The target is a uracil-DNA glycosylase-like domain-containing protein from an unclassified Actinomycetota bacterium: MRLPARLCPKPRILFVGINPSLTSARVGHHFAGPGNPFYRLLHAAGFVPQPLTFVDDARLPEYGLALTNIAERATREAAELTAADYSRGRKQLARTIATIRPAVVAFVGGTAYRQFFGPSATSGPGAKPERVCGATVFVVPNPSGRNAAYPGFVDKLVWYRRLKRRIDRLEAGGARSRIPGDRRRPGVAPFTS

The starting design is an 89-residue helical minibinder: MSEEEREAYRLTREQVRGILEFFEEMIDELEDLIENGSKEEVNEDYLFTMNTFREVIDRAEKYRQDPEYIRELRELKRELERVYRGRKR

The predicted pose of the binder on its target:
Amino acid sequence: MRLPARLCPKPRILFVGINPSLTSARVGHHFAGPGNPFYRLLHAAGFVPQPLTFVDDARLPEYGLALTNIAERATREAAELTAADYSRGRKQLARTIATIRPAVVAFVGGTAYRQFFGPSATSGPGAKPERVCGATVFVVPNPSGRNAAYPGFVDKLVWYRRLKRRIDRLEAGGARSRIPGDRRRPGVAPFTS
Amino acid sequence: MSEEEREAYRLTREQVRGILEFFEEMIDELEDLIENGSKEEVNEDYLFTMNTFREVIDRAEKYRQDPEYIRELRELKRELERVYRGRKR
């Protein structure tokens, strides 16, 4: 069972989860789990001008926000994913990033980040030193999971606000720049597939 | 740790350049926060970046990455410390 990505060319942010929950795959919407605060976090951090819910996930690209997962297979728990699921997922995600060219790749939860980058991945949420096809990398806490480090809404919101600050800074610098180097590499094929 | 294991985790020149550029960007961000942000934002950003330096340097030493790369990381870390020390109190 699969959940189609919500993509657009040159998004501000590509959010990358681990995989769809069974609920999300069944209803056909990202982050649809009971009580999942993802959309509330997006609004509270200022990514969208009004409160949204999971039924609005296909509208997020209108705000430059794209959604996908590293693994496509829906499961009850992420622990059910195999090495083969992640191997296929890494390859597909790399192709997607190269095609749509996000400014930021924001992994939703540390597991997706570690699975993409392997043992060199640094711990915790926040801005990350890796780059992928020119995109900067960020990690936000998993909104649906319970963990001791980020148990409440406010604990998660701190990191969604830091992501917002980072993208605002990138956009403000780009808006003032007249140098072609602020654009992605000249001659790299634009998203056409 | 064997020499084969260290070689498996060796960073490419491109990866090294990207990591150094990341820290340069974080230093620039701290400078901007010192001018335009709150004291809390400055302190939180500094601590985050220092923790990231520690983790990256520790791993670079563990895997015996290029000594020049480690030296450059330490120079950037000292620069971050100078920028923070020079903040308005």

The site on the target includes a loop from P119 to R131, a helix displaying R162, R165, R166 and R169, and a loop near the C-terminus. The binder meets it mainly with helices 2 and 3. Every structure and every effect on binding here comes from a computational prediction, and none is measured. Each trial modifies the current lead, the best design so far.

Trial 1 is E14W+E29D+F48W. In the binder's helix 2, E14 grazes target R185, while E29 forms salt bridges with R165 and R166 and leans on R169. F48, in helix 3, lies against target G126, A127 and W159. The variant comes out far behind in the prediction. It has no reliable placement, and we cannot separate the added bulk from the shortened acid.

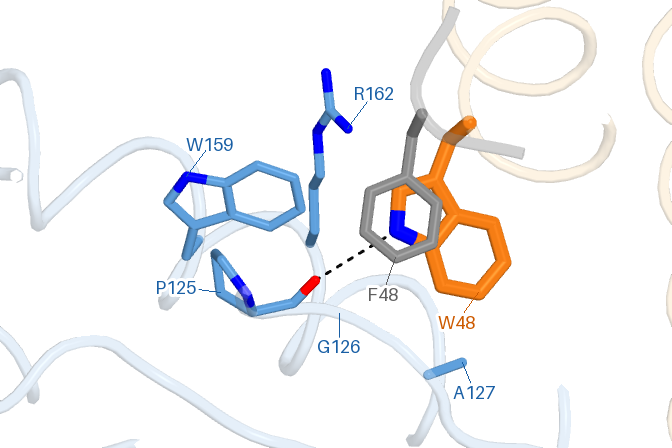
F48W near target G126, A127 and W159, with the old side chain gray, the new one orange and target residues blue. In every panel, a dashed line is a polar contact in that particular model; the text goes by what most predictions agree on, which may be fewer bonds.

Trial 2 combines F22Y+D45N+E55Y. Binder F22, in helix 2, covers target A127, K128 and P129. In helix 3, D45 pairs with target R165, and E55 rests against T122 and S123, hydrogen-bonding to the serine's backbone and side chain. Again the prediction puts the variant far behind, with its docking uncertain. Any of these swaps could contribute.

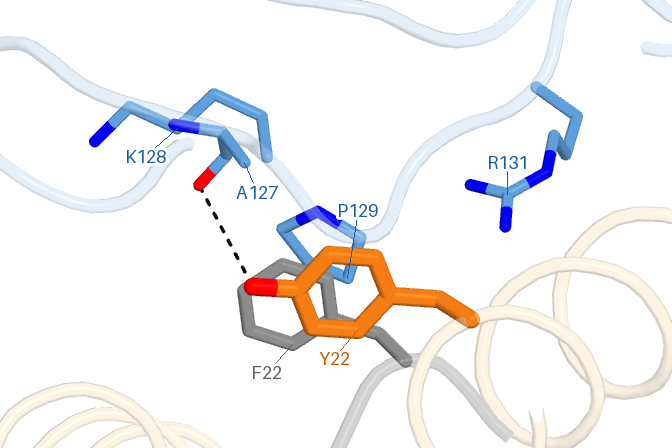
F22Y beside target A127, K128 and P129.

Trial 3 takes F22Y alone, adding a hydroxyl to the ring over target A127 to P129. It comes out about level. Tyrosine keeps those contacts and adds a hydrogen bond to the A127 backbone, for no apparent gain, so F22 stays. Trial 2's loss therefore probably involves D45N, E55Y or both.

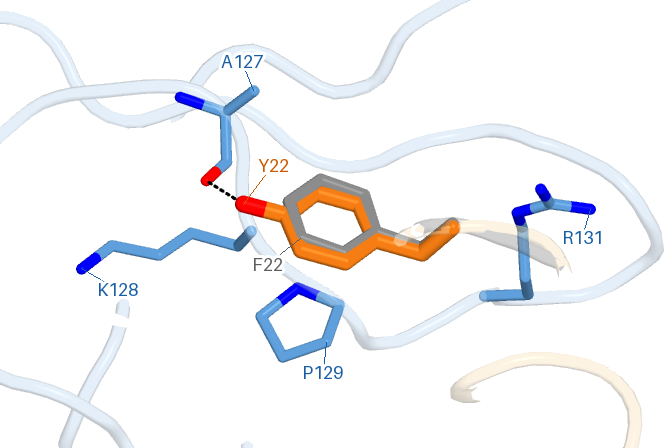
F22Y with target A127, K128 and P129, the old binder laid onto the new pose.

Trial 4, E55L, puts a hydrophobic side chain where the binder's glutamate bonds to target S123. This comes out behind in the prediction, without a dependable binding position. Leucine's side chain cannot form hydrogen bonds, which may explain the loss.

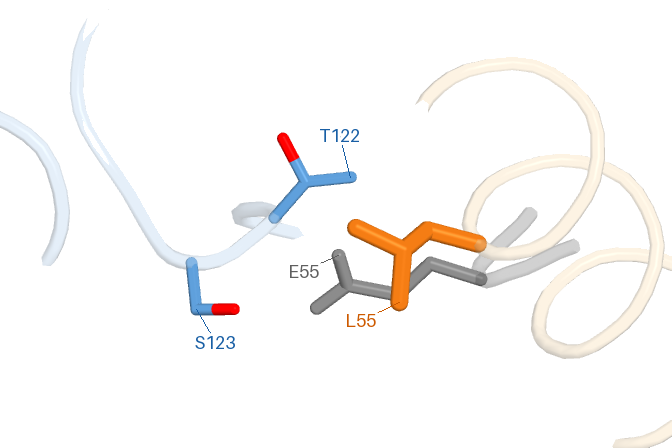
E55L near target T122 and S123.

Trial 5, E25R, reverses the charge of a helix 2 residue that bridges target R131 and R166. The design lands far behind, and no convincing complex emerges. It likely trades attraction to those arginines for repulsion.

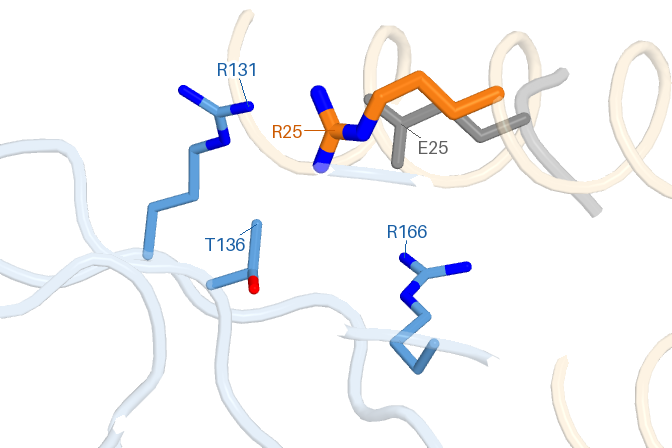
E25R near target R131 and R166.

Trial 6 is R59E, in helix 3, where the binder's arginine hydrogen-bonds to the backbone of target S120 and A121. The prediction leaves it far behind, with no settled docking. Glutamate's side chain cannot donate hydrogen bonds to backbone carbonyls, a plausible cause.

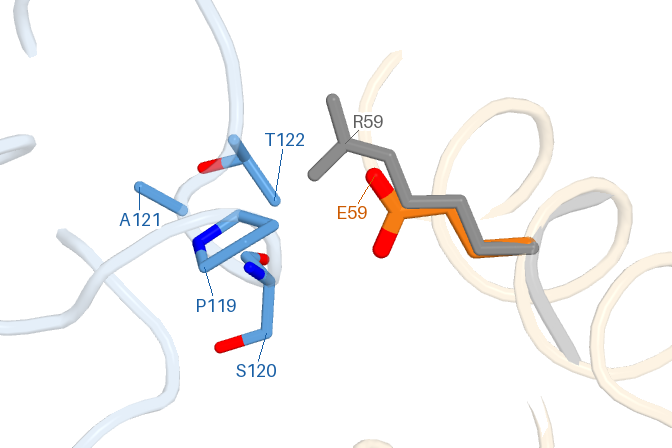
R59E near target S120 and A121, the variant laid onto the earlier design's pose.

Trial 7, I19V, trims a carbon from a helix 2 residue that touches target P129. It comes out ahead in the prediction and becomes the current lead. Valine still meets P129. The contacts do not explain the gain, though the smaller branch may sit more comfortably against the proline ring.

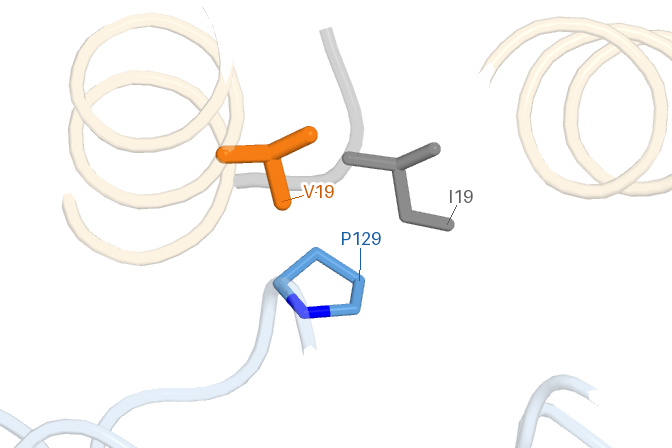
I19V against target P129.

Trial 8 is E72G, in the binder's helix 4, where the glutamate has no lasting contact with the target. The result is roughly a tie, and the swap is not kept. The pose moves, but glycine finds no partner either, consistent with a position outside the interface.

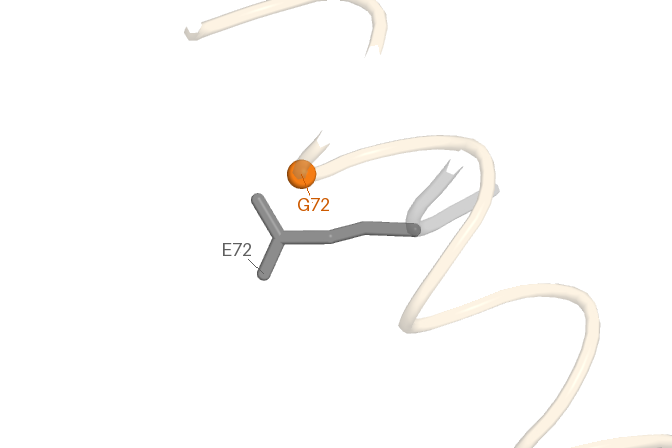
E72G, with no target residue close enough to be drawn.

Trial 9 brings N43R+D45T+F48H to helix 3. In the current lead, N43 has no regular target contact, D45 pairs with target R162 and R165, and F48 lies against G126 and A127. The combination comes out ahead in the prediction, and all three swaps carry forward.

Binder R43 remains free of steady contacts, T45 hydrogen-bonds to target R165, and H48 keeps G126 while bonding to the A127 backbone. As the pose shifts, binder E41 gains a salt bridge with R165 and binder T52 meets P129. Smaller or more polar groups may let the helix settle better, but no single swap can take the credit.

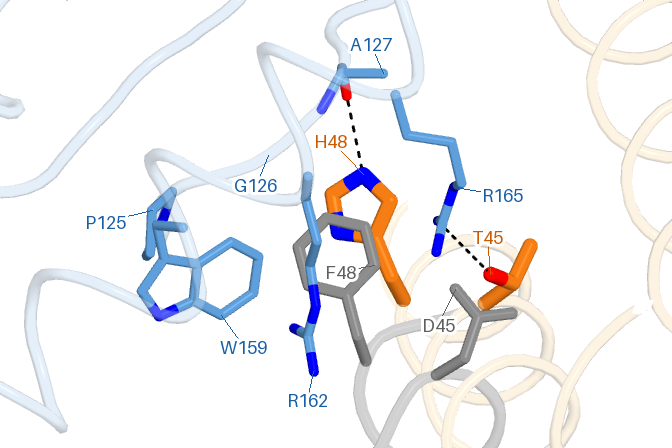
F48H and D45T near target G126, A127, R162 and R165.

Trial 10, E55D, keeps the charge but shortens the binder side chain that engages target T122 and S123. It falls far behind in the prediction. In a shifted pose, aspartate still touches T122 and bonds to the S123 backbone, but the bond to the serine's side chain is gone. Reach appears to matter here.

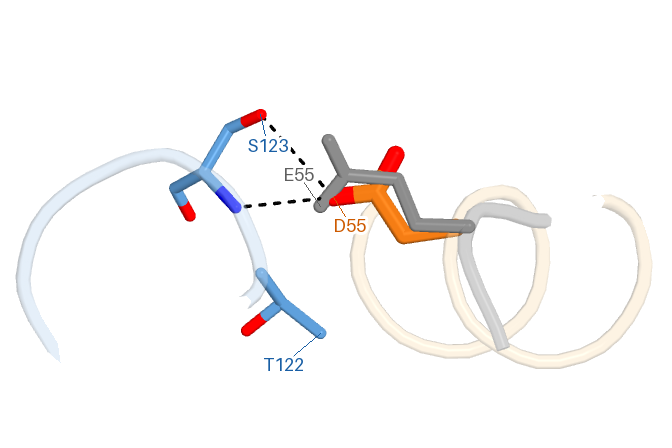
E55D beside target T122 and S123.

Trial 11 is F22L+E79K+R82I. Binder F22 covers target A127 to P129, while in helix 4, E79 brushes target R184 and R82 has no stable partner. This set comes out far behind, and its position on the target is unresolved. Losing the broad aromatic face is a reasonable suspect, although F22L is not isolated.

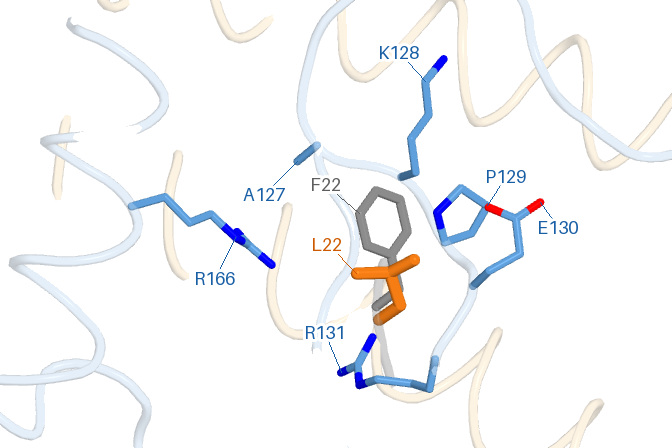
F22L near target A127, K128 and P129, the variant laid onto the earlier design's pose.

Trial 12, E55N, offers a short, neutral amide in place of the glutamate that holds target S123. Far behind is where the prediction places it, with no trustworthy docking. Together with leucine and aspartate, this suggests that the position needs both glutamate's length and its hydrogen-bond acceptors.

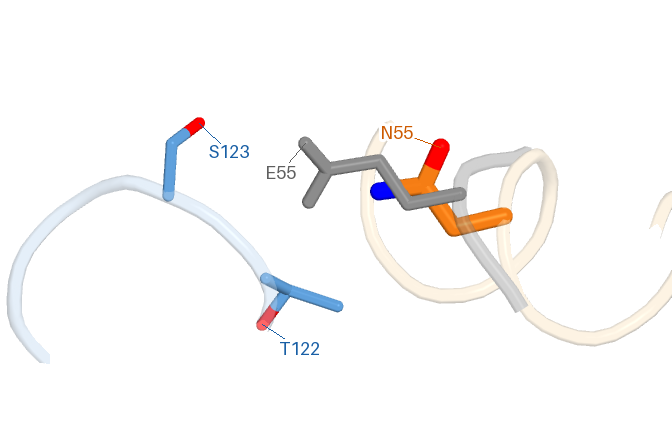
E55N near target T122 and S123.

Trial 13 is V56H, at a helix 3 residue that only skims target T122 and P129. The variant comes out far behind and cannot be placed with confidence. A larger, polar ring may crowd the loop, so a light contact need not mean spare room.

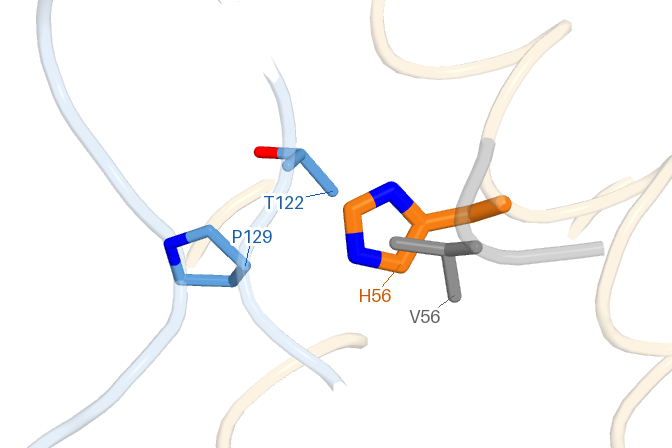
V56H near target T122 and P129.

Trial 14, E79D, shortens the helix 4 acid that brushes target R184. The prediction has it about even with the current lead, which stays. The pose shifts and aspartate makes no persistent contact, suggesting that the glancing touch is worth little.

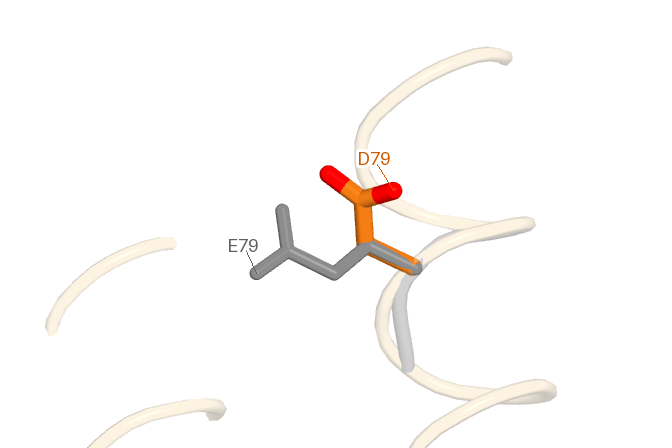
E79D, the old binder laid onto the new pose, with no target residue close enough to be drawn.

Trial 15, E25L, removes the binder's charge between target R131 and R166. It comes out behind in the prediction. Both salt bridges disappear, and leucine merely grazes R131. The loss is milder than with arginine, as we might expect if removing attraction costs less than introducing repulsion.

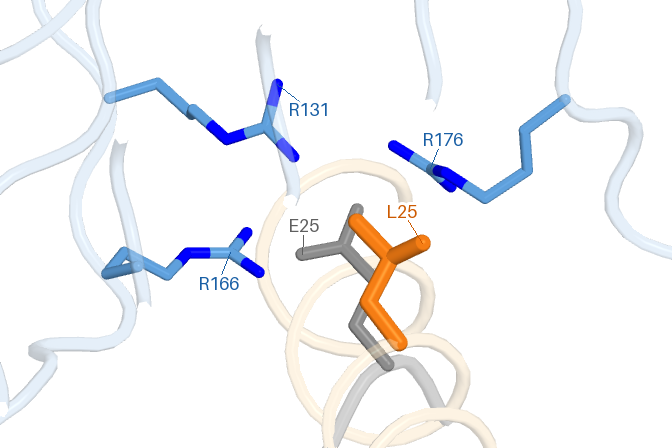
E25L near target R131 and R166.

Trial 16, E29A, cuts back the helix 2 glutamate that pairs with target R165 and R166 and leans on R169. The prediction drops it far behind. Alanine keeps only the R169 contact, and binder R59 also loses its bond to the target's S120 backbone. The salt bridges probably help position the whole binder.

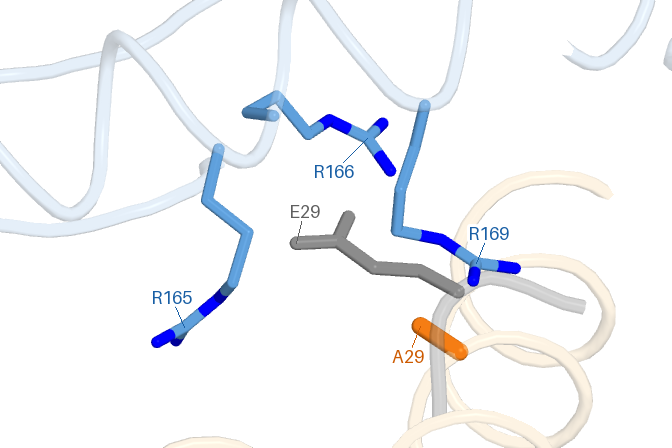
E29A facing target R165, R166 and R169.

Trial 17 is V19L, enlarging the binder residue against target P129. This one ends up far behind, without a credible docked structure. Isoleucine is the same size and was tolerated, so shape is the likelier issue: leucine branches farther from the backbone and may push into the proline.

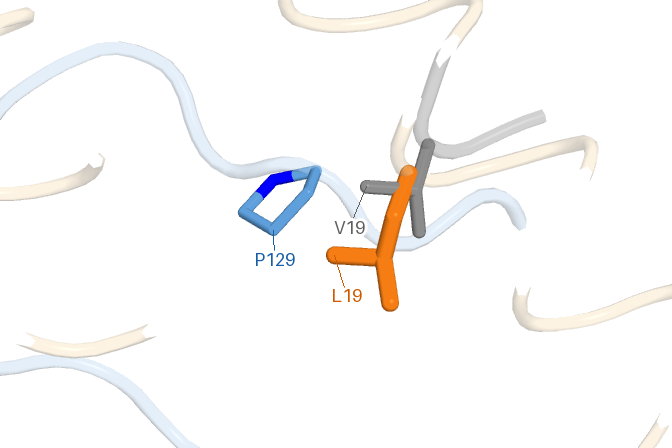
V19L near target P129.

Trial 18 is R59N. In the current lead, the arginine lies against target S120 and hydrogen-bonds to the backbone of P119, S120 and A121. The swap comes out ahead in the prediction and is kept. The pose shifts, and asparagine retains just the S120 backbone bond. The contacts alone do not explain the gain, but a compact amide can still donate a hydrogen bond, unlike glutamate, and has less flexibility to lose than arginine.

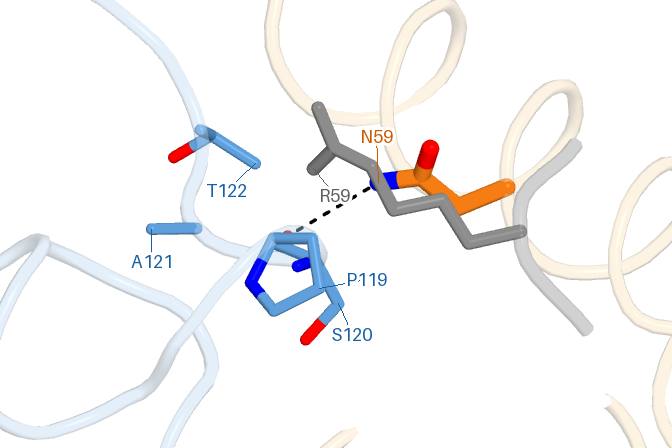
R59N beside target P119, S120 and A121.

The best design overall carries I19V+N43R+D45T+F48H+R59N and comes out far ahead of the start, with a confidently predicted interface: MSEEEREAYRLTREQVRGVLEFFEEMIDELEDLIENGSKEEVRETYLHTMNTFREVIDNAEKYRQDPEYIRELRELKRELERVYRGRKR

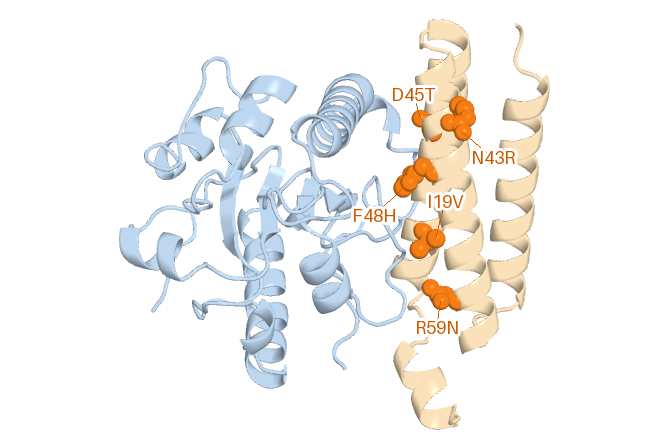
The final complex, with the target pale blue, the binder pale orange and side chains that differ from the start as orange spheres.

So what does this target want? The predictions favor acids facing its arginines, especially binder E25 against R131 and R166, and binder E29 against R165 and R166. Binder E21, D32, E41 and E44 add salt bridges in the final model, though none is tested individually.

Around target A127 to P129, they favor valine at binder positions 19 and 56 and an aromatic ring at 22, where phenylalanine and tyrosine do about equally well. Binder T45 and H48 supply hydrogen bonds, with support only as a group alongside R43. Along target S120 to S123, the preference is for a full-length glutamate at binder position 55 and a compact hydrogen-bond donor, asparagine, at 59.

The predictions argue against removing the acids at binder positions 25 and 29, shortening or neutralizing 55, placing an acid at 59, or crowding target P129 from 19 or 56. The single swaps tried in helix 4 make little predicted difference.